# Designing an antibody Fv against a Bacillus ATPase

Target, an ATPase from Bacillus (possibly a single domain): MPPILVWDEQEYYVTNEPAKVEEVGRKLGEVTREIKTSKKPTKNRESNTLQEKTEVFTMIEEEKSEYPPLIIKEAYSDEYRVVRSMSKQVL

Starting Fv, with heavy (H:) and light (L:) chains each numbered sequentially: VH: EVQLVESGGGLVQPGRSLRLSCTASGFDFSQSGMSWVRQAPGKGLEWVAEIDYLFGRYHTEYAESVKGRFTISRDDSKSIVYLQMNSLRTEDTALYYCTRVRLTQLDSDEDEYEGMDVWGKGTTVTVSS VL: DIQMTQSPSSVSASVGDRVTITCRASQSIIKNLNWYQQKPGKAPKLLIYAEDNLQSGVPSRFSGSGSGTDFTLTISSLQPEDFASYFCQQSLLVRTTFGGGTKVEME

Backbone model:
């Protein structure tokens, strides 16, 4: 099962791509539910890889894109990472 | 023969530390998720921590009761799982089991299902003043 | 987190009896429910995974069923080696949880 975040009815791949601090926009909220890595997330703010309370942000200069990427920051890490829209698919 | 052998248990005072070890044999350790489950005397099973390897990263998770005090780790070259237990409390007294987490896919199902299919005999930790 | 409520806490039974143990999840876990057997002084053993799938080597007198929140382990004809404690476990959330256990003991 690929690493997935469901956010506002959209599926995102959770990548290892680092984000620069200057790319981090406004905070949208937090991951609320973590399920097993073997399962596909289906509920809003659910992930099979991101822990609860992982912060989710907009990406500056990408907010106008058709499928804008988001940025995550895990509670126990000082690292920002990119998550990228899988498609226009709605869960 | 698939085996898990725990060690490192003992009697310690509250506030002290212990490190448990679990030596695995008979399977491809590097491809397996591993966990610790504890059982207080005369009580049920309580999951403590897990560690797996996914997409180039180790993933760890802890029971709320031990988060911040316990650290799970692994050495794939030696096929060992560790549980570092700091700031021990009397309520941590239990028999500690090491377990292998197996994934099974049913038919053509997209989902995989987890089960703790191998258990060690456990190592006893007693926290008492 | 998901609470697992198991009942009864104990049952007295005789060889040949049909024994039913129940487990209730505080929210739907679909079929992510395992059953374990633990004999006195021994480590637990996986009996059933994914609600109703028997682990290799488990006798066919054991069966599981469920409805996403309410799950049942059935022993169709109790054998002497089945006197043990039984535990359910939800395996949907990363913070997996066990039921409190059911002790099956000789009447």

Every structure and binding effect described here is a computational prediction, not a measurement.

## The heavy-chain loops and CDR-L3

Problem 1. H:Leu54 rests against target Thr37, and L:Ser91 grazes target Lys36. What do the mutations H:L54Q and L:S91D do?

Solution. The pair outperforms the start in silico and becomes the working design. H:Gln54 keeps the Thr37 contact, while L:Asp91 lightly touches target Lys36 and Lys39. An acid near these lysines may help, but neither mutation can be credited alone.

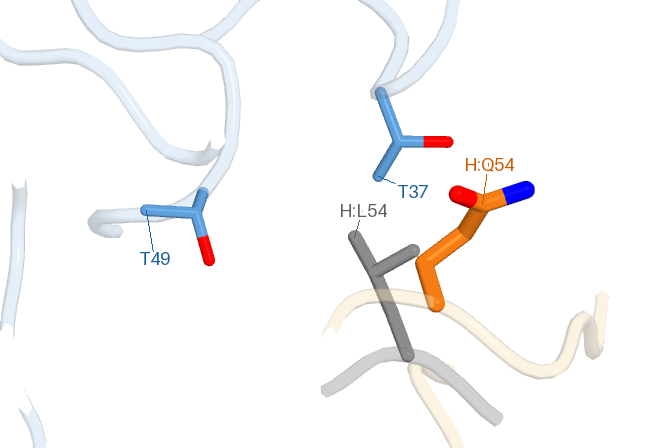
H:L54Q beside target Thr37 and Thr49, with the old side chain gray, the new one orange and target residues blue. Here and below, any dashes link polar atoms that lie close in one sampled model; a bond that most other predictions lack is treated as absent in the text.

Problem 2. H:Phe55 lies against target Met1, Pro2, Pro3, Thr37 and Thr49. H:Asp111 contacts target Lys39 and hydrogen-bonds to the Lys40 backbone. How does H:F55M with H:D111Y fare?

Solution. The predicted effect is strongly negative, and no reliable pose emerges. Losing either the ring against the prolines or the compact polar group near the lysines could be responsible.

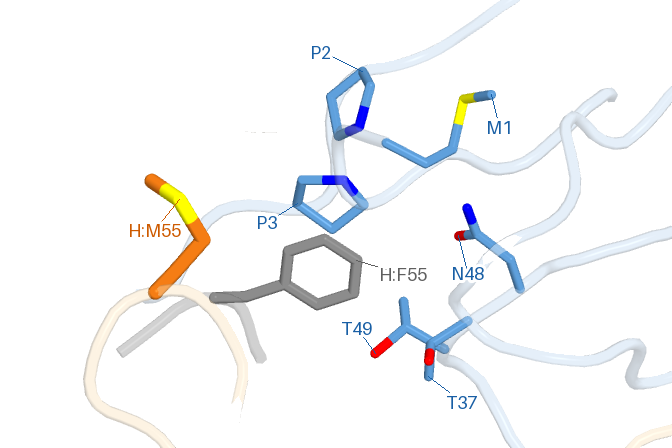
H:F55M overlaid on the earlier pose, near target Met1, Pro2, Pro3 and Thr37.

Problem 3. H:Ser108 has no lasting target contact, while H:Glu112 hydrogen-bonds through its backbone to target Ser38 and Lys39. What follows from H:S108Y and H:E112Y?

Solution. The predicted effect is neutral, so the working design stands. H:Tyr108 remains disengaged and H:Tyr112 keeps the bonds, presumably because they use its main chain.

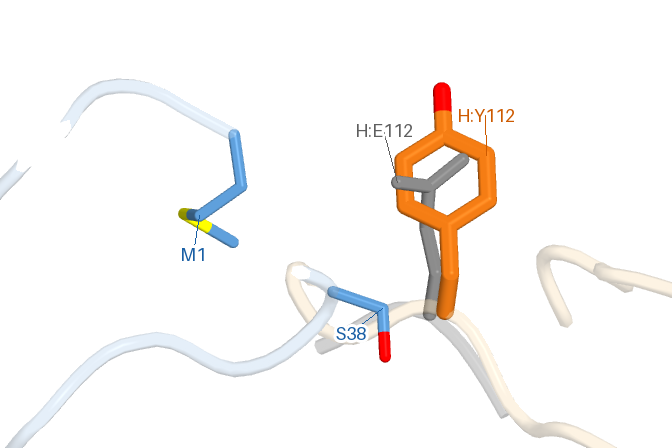
H:E112Y near target Met1 and Ser38.

Problem 4. What if H:F55S replaces the ring on the target's N-terminal prolines, and H:D111M replaces the acid beside target Lys39 and Lys40?

Solution. This variant underperforms by a wide margin in silico and cannot be placed confidently. Serine offers little packing surface, and methionine is a poor hydrogen-bond partner; either could matter.

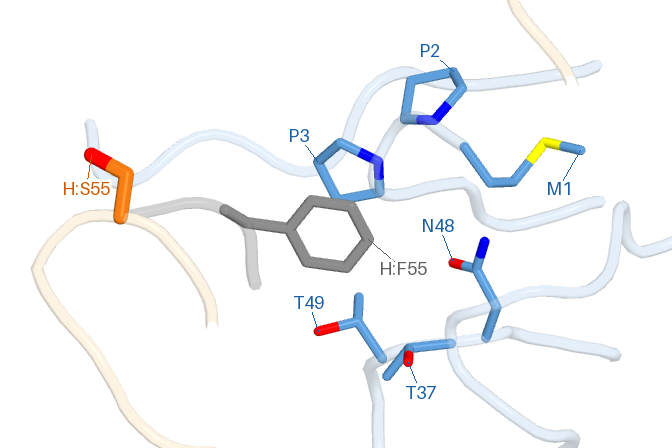
H:F55S superimposed on the earlier pose, with target Met1, Pro2, Pro3 and Thr49.

Problem 5. H:Glu114 forms a salt bridge with target Lys36 and a hydrogen bond with Ser38, which the H:Glu112 backbone also holds. What is the effect of H:E112D with H:E114L?

Solution. The predicted effect is negative, and the pose is uncertain. Leucine cannot reproduce glutamate's polar contacts, making H:E114L the likelier cause, though it is not tested alone.

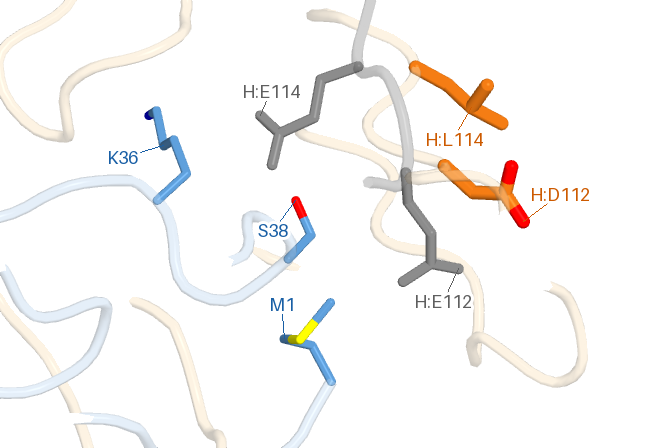
H:E114L and H:E112D with target Met1, Lys36 and Ser38.

Problem 6. H:Asp111 and H:Glu112 together engage the target from Ser38 to Lys40. How do H:D111S and H:E112R compare?

Solution. They underperform heavily in silico, leaving no dependable pose. Removing two acids and adding a positive charge probably suits this lysine-rich loop poorly.

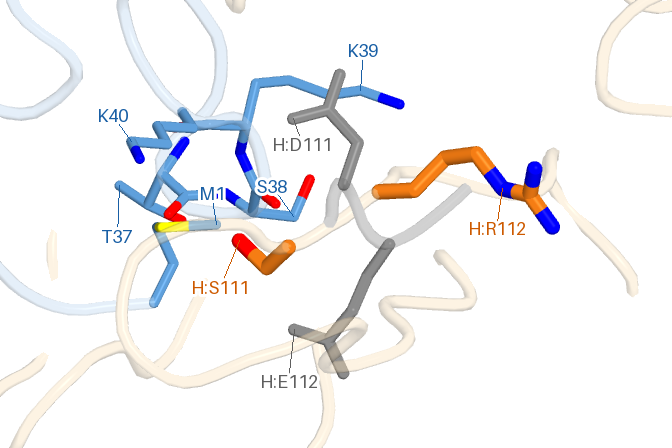
H:D111S and H:E112R laid onto the earlier pose, beside target Ser38, Lys39 and Lys40.

Problem 7. This trial pairs H:S108G, at a position without steady contact, with H:E112N, where the backbone bonds to target Ser38 and Lys39. What happens?

Solution. The variant roughly matches the working design in silico and is not retained. H:Gly108 gains no contact and H:Asn112 preserves the backbone bonds, again suggesting some freedom in these side chains.

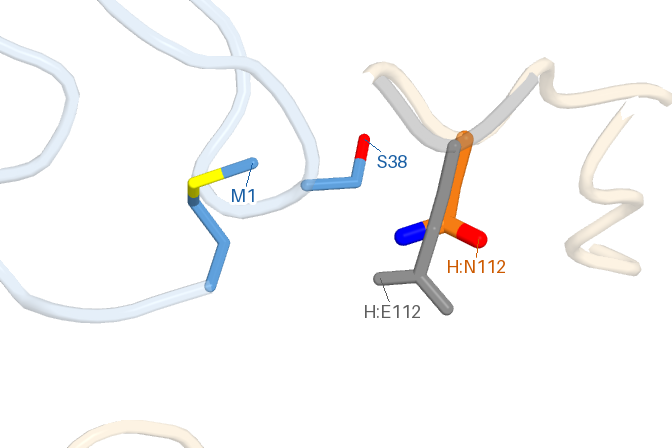
H:E112N beside target Met1 and Ser38.

Problem 8. H:Gln54 sits against target Thr37, and L:Thr96 just reaches target Lys36. What comes of the reversion H:Q54L together with L:T96Y?

Solution. The pair underperforms in silico, with no trustworthy pose. Glutamine may suit the polar surroundings better, or tyrosine may crowd Lys36; the trial cannot separate these possibilities.

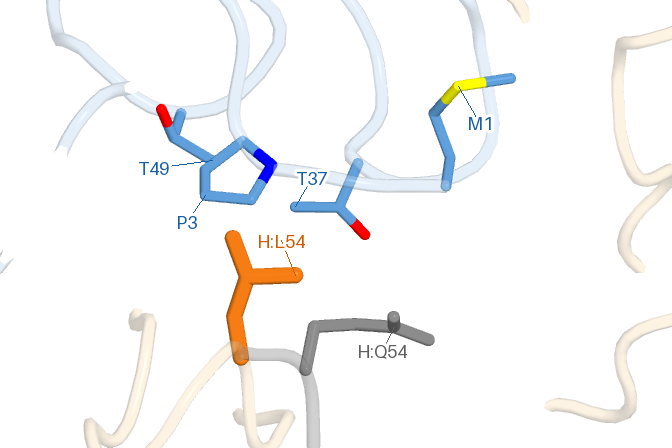
H:Q54L among target Met1, Pro3, Thr37 and Thr49.

Problem 9. H:D111N and H:E112N turn the acids along target Ser38, Lys39 and Lys40 into amides. How does the design respond?

Solution. Predicted binding is about the same, and the working design stays. H:Asn111 preserves the Lys39 contact and the Lys40 backbone bond, H:Asn112 nestles against Ser38, and L:Asp91 gains a salt bridge to Lys39. Shape and hydrogen bonding may therefore matter more than charge at H:111, although the new bridge could be compensating.

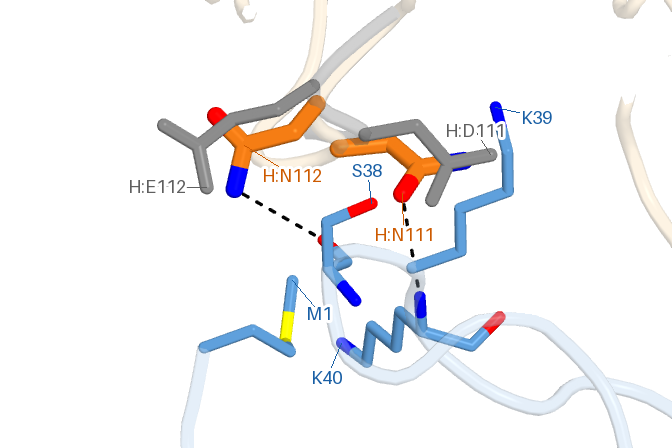
H:D111N and H:E112N with target Ser38, Lys39 and Lys40.

## The light-chain loops and CDR-H3

Problem 10. L:Ile30 has no stable target contact, and L:Asn32 hydrogen-bonds to target Lys39. What do L:I30D and L:N32D do?

Solution. The predicted effect is positive, and both mutations join the working design. L:Asp30 forms a salt bridge with target Lys43, and L:Asp32 with Lys39. These charge pairs apparently outweigh losses elsewhere, including the H:Glu50 bridge to target Lys36 and the H:Asp52 bond to target Thr37.

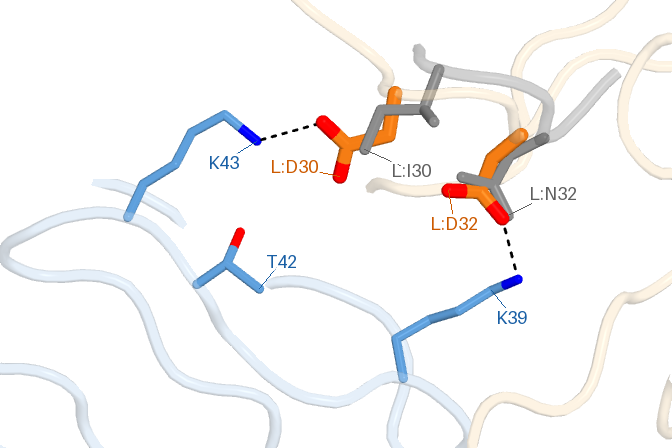
L:N32D and L:I30D near target Lys39, Thr42 and Lys43.

Problem 11. H:Tyr113 brushes target Lys39. L:Leu92 lies against target Ile35 and Lys39 and shares a backbone hydrogen bond with Lys36. How does H:Y113D with L:L92Y fare?

Solution. The combination underperforms in silico. H:Asp113 gains bonds to target Lys36 and Ser38, and L:Tyr92 to target Glu46, but the pose shifts. H:Asp111 loses its hold on Lys39 and Lys40, and H:Glu112 its bond to Lys39, which may cost more than the additions return.

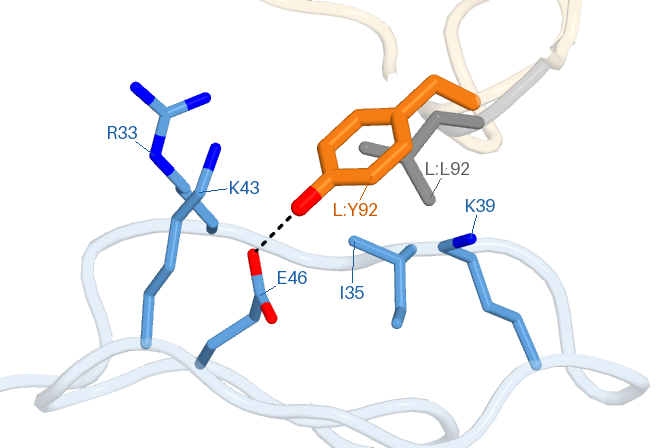
L:L92Y with target Ile35, Lys39 and Glu46.

Problem 12. The H:Glu112 backbone bonds to target Ser38 and Lys39, while L:Thr96 skims target Lys36. What results from H:E112N with L:T96D?

Solution. This pair outperforms the working design in silico and is carried forward. L:Asp96 forms a salt bridge with Lys36, H:Asn112 fits against Ser38, and H:Glu50 and H:Asp52 recover their bonds. Since earlier variants containing H:E112N were neutral, the new acid is the more plausible contributor, though it is not isolated.

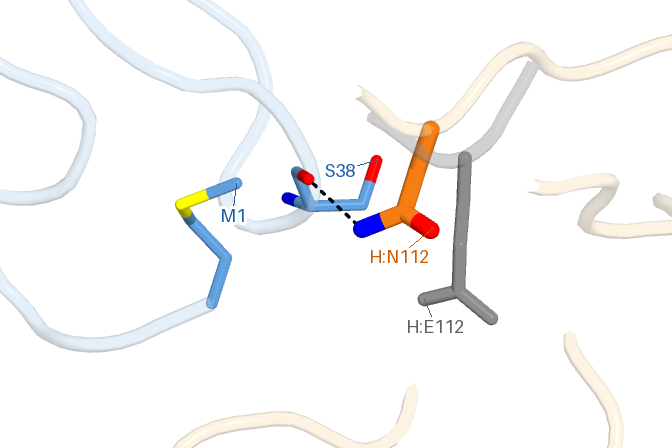
H:E112N alongside target Met1 and Ser38.

Problem 13. H:Leu103 touches target Ser38, while H:Glu114 hydrogen-bonds to that serine and leans on target Lys36. What do H:L103N and H:E114Y change?

Solution. Their predicted effect is negative. H:Asn103 has no steady contact, H:Tyr114 only grazes target Lys39, and H:Asp111 loses contacts with Lys39 and Lys40. The original pair probably helps seat CDR-H3 on the target loop.

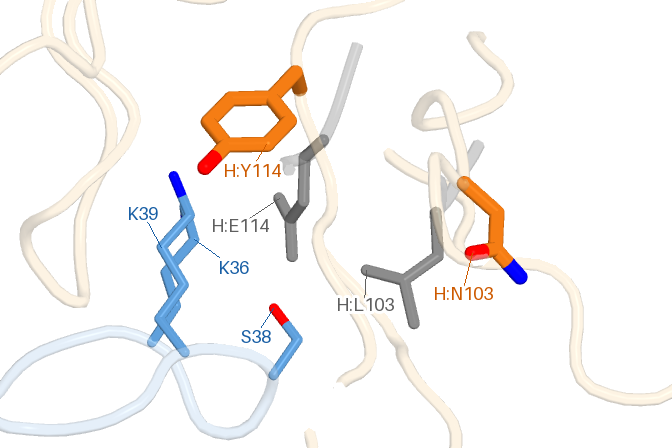
H:E114Y and H:L103N with target Lys36, Ser38 and Lys39.

Problem 14. L:Asp30 pairs with target Lys43, and L:Leu92 contacts target Ile35, Lys36 and Lys39. How do L:D30W and L:L92F perform?

Solution. They underperform severely in silico. L:Phe92 retains leucine's contacts, but L:Trp30 scarcely reaches Lys43, and L:Ser28 loses a backbone bond to target Arg33. The missing salt bridge is a likely cause, although added bulk at L:92 may contribute.

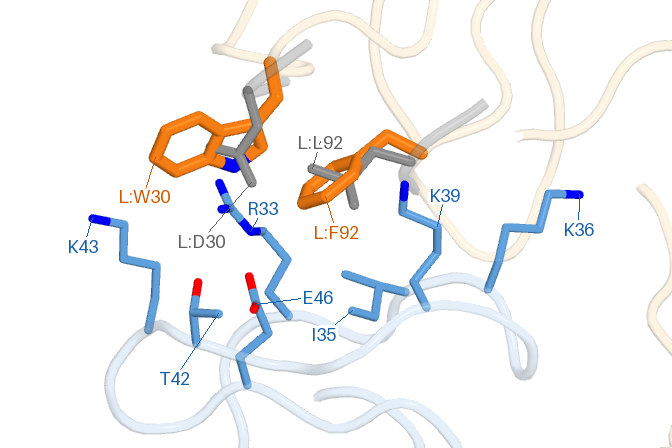
L:L92F and L:D30W near target Arg33, Ile35, Lys39 and Lys43.

## CDR-H2 and CDR-L3

Problem 15. H:Phe55 covers target Met1, Pro2, Pro3 and Thr37, while L:Asp91 lightly touches target Lys36. What is the effect of H:F55V with L:D91Y?

Solution. The predicted effect is negative. H:Val55 makes no lasting contact, H:Asp52 and H:Gln54 let go of Thr37, and L:Tyr91 merely brushes target Lys36 and Lys39. Valine seems too short to replace the ring, and removing the acid may also hurt.

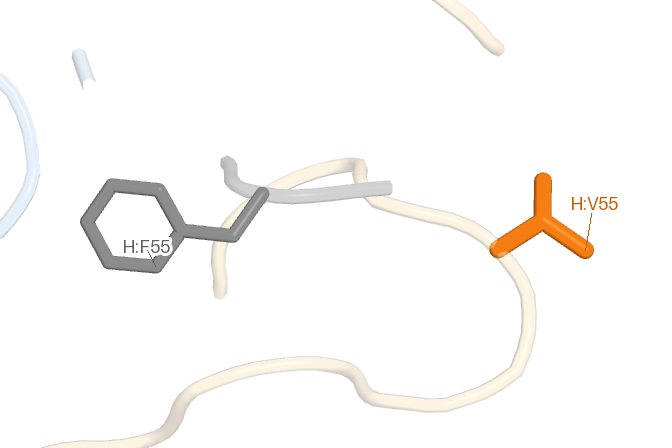
H:F55V, with the earlier binder laid onto the new pose.

Problem 16. H:Gln54 rests on target Thr37 and Ser38. L:Val94 lies against target Glu34, their backbones hydrogen-bonded. What follows from H:Q54Y and L:V94K?

Solution. In silico, the variant underperforms. L:Lys94 adds a salt bridge to Glu34 and H:Tyr54 bonds to the target's Met1 backbone, but H:52, H:54 and H:55 all lose contact with Thr37. That loss may outweigh the gains, though the contacts alone do not settle it.

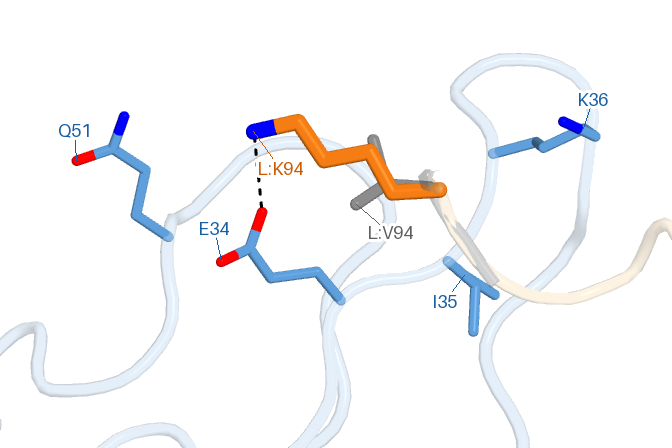
L:V94K with target Glu34, Ile35, Lys36 and Gln51.

## The whole interface

The best design comes from trial 12 and carries H:L54Q, H:E112N, L:I30D, L:N32D, L:S91D and L:T96D. It far outperforms the start in silico, with moderate confidence in its predicted interface.

Final sequence: VH: EVQLVESGGGLVQPGRSLRLSCTASGFDFSQSGMSWVRQAPGKGLEWVAEIDYQFGRYHTEYAESVKGRFTISRDDSKSIVYLQMNSLRTEDTALYYCTRVRLTQLDSDEDNYEGMDVWGKGTTVTVSS VL: DIQMTQSPSSVSASVGDRVTITCRASQSIDKDLNWYQQKPGKAPKLLIYAEDNLQSGVPSRFSGSGSGTDFTLTISSLQPEDFASYFCQQDLLVRDTFGGGTKVEME

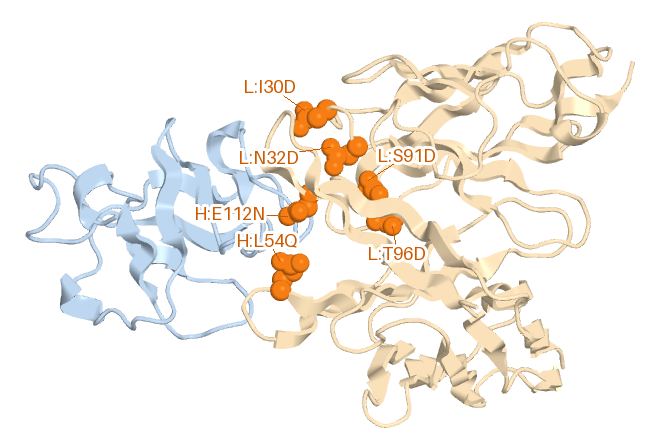
The final complex, with the target pale blue, the binder pale orange and the side chains changed from the start as orange spheres.

The predictions favor short acids facing the target's lysines: L:Asp30 at Lys43, L:Asp32 at Lys39, and L:Asp96, supported by H:Glu50, at Lys36. They also favor an aromatic H:Phe55 against the target's N-terminal prolines, with polar H:Asp52 and H:Gln54 at target Thr37.

Along target Lys36 to Lys40, the modelled preference is for leucine at H:103, aspartate or asparagine at H:111, and glutamate at H:114. H:112 bonds largely through its backbone and accepts glutamate, asparagine or tyrosine. Aliphatic L:Leu92 and L:Val94 add packing and backbone bonds along target Glu34 to Lys36.

Because the mutations came in pairs, these individual preferences remain inferences. The predictions argue against removing the H:55 ring, making CDR-H3 more positive with arginine, or putting bulky aromatics at the light-chain positions facing the lysines, and they suggest that a new bond may not repay the contacts it displaces.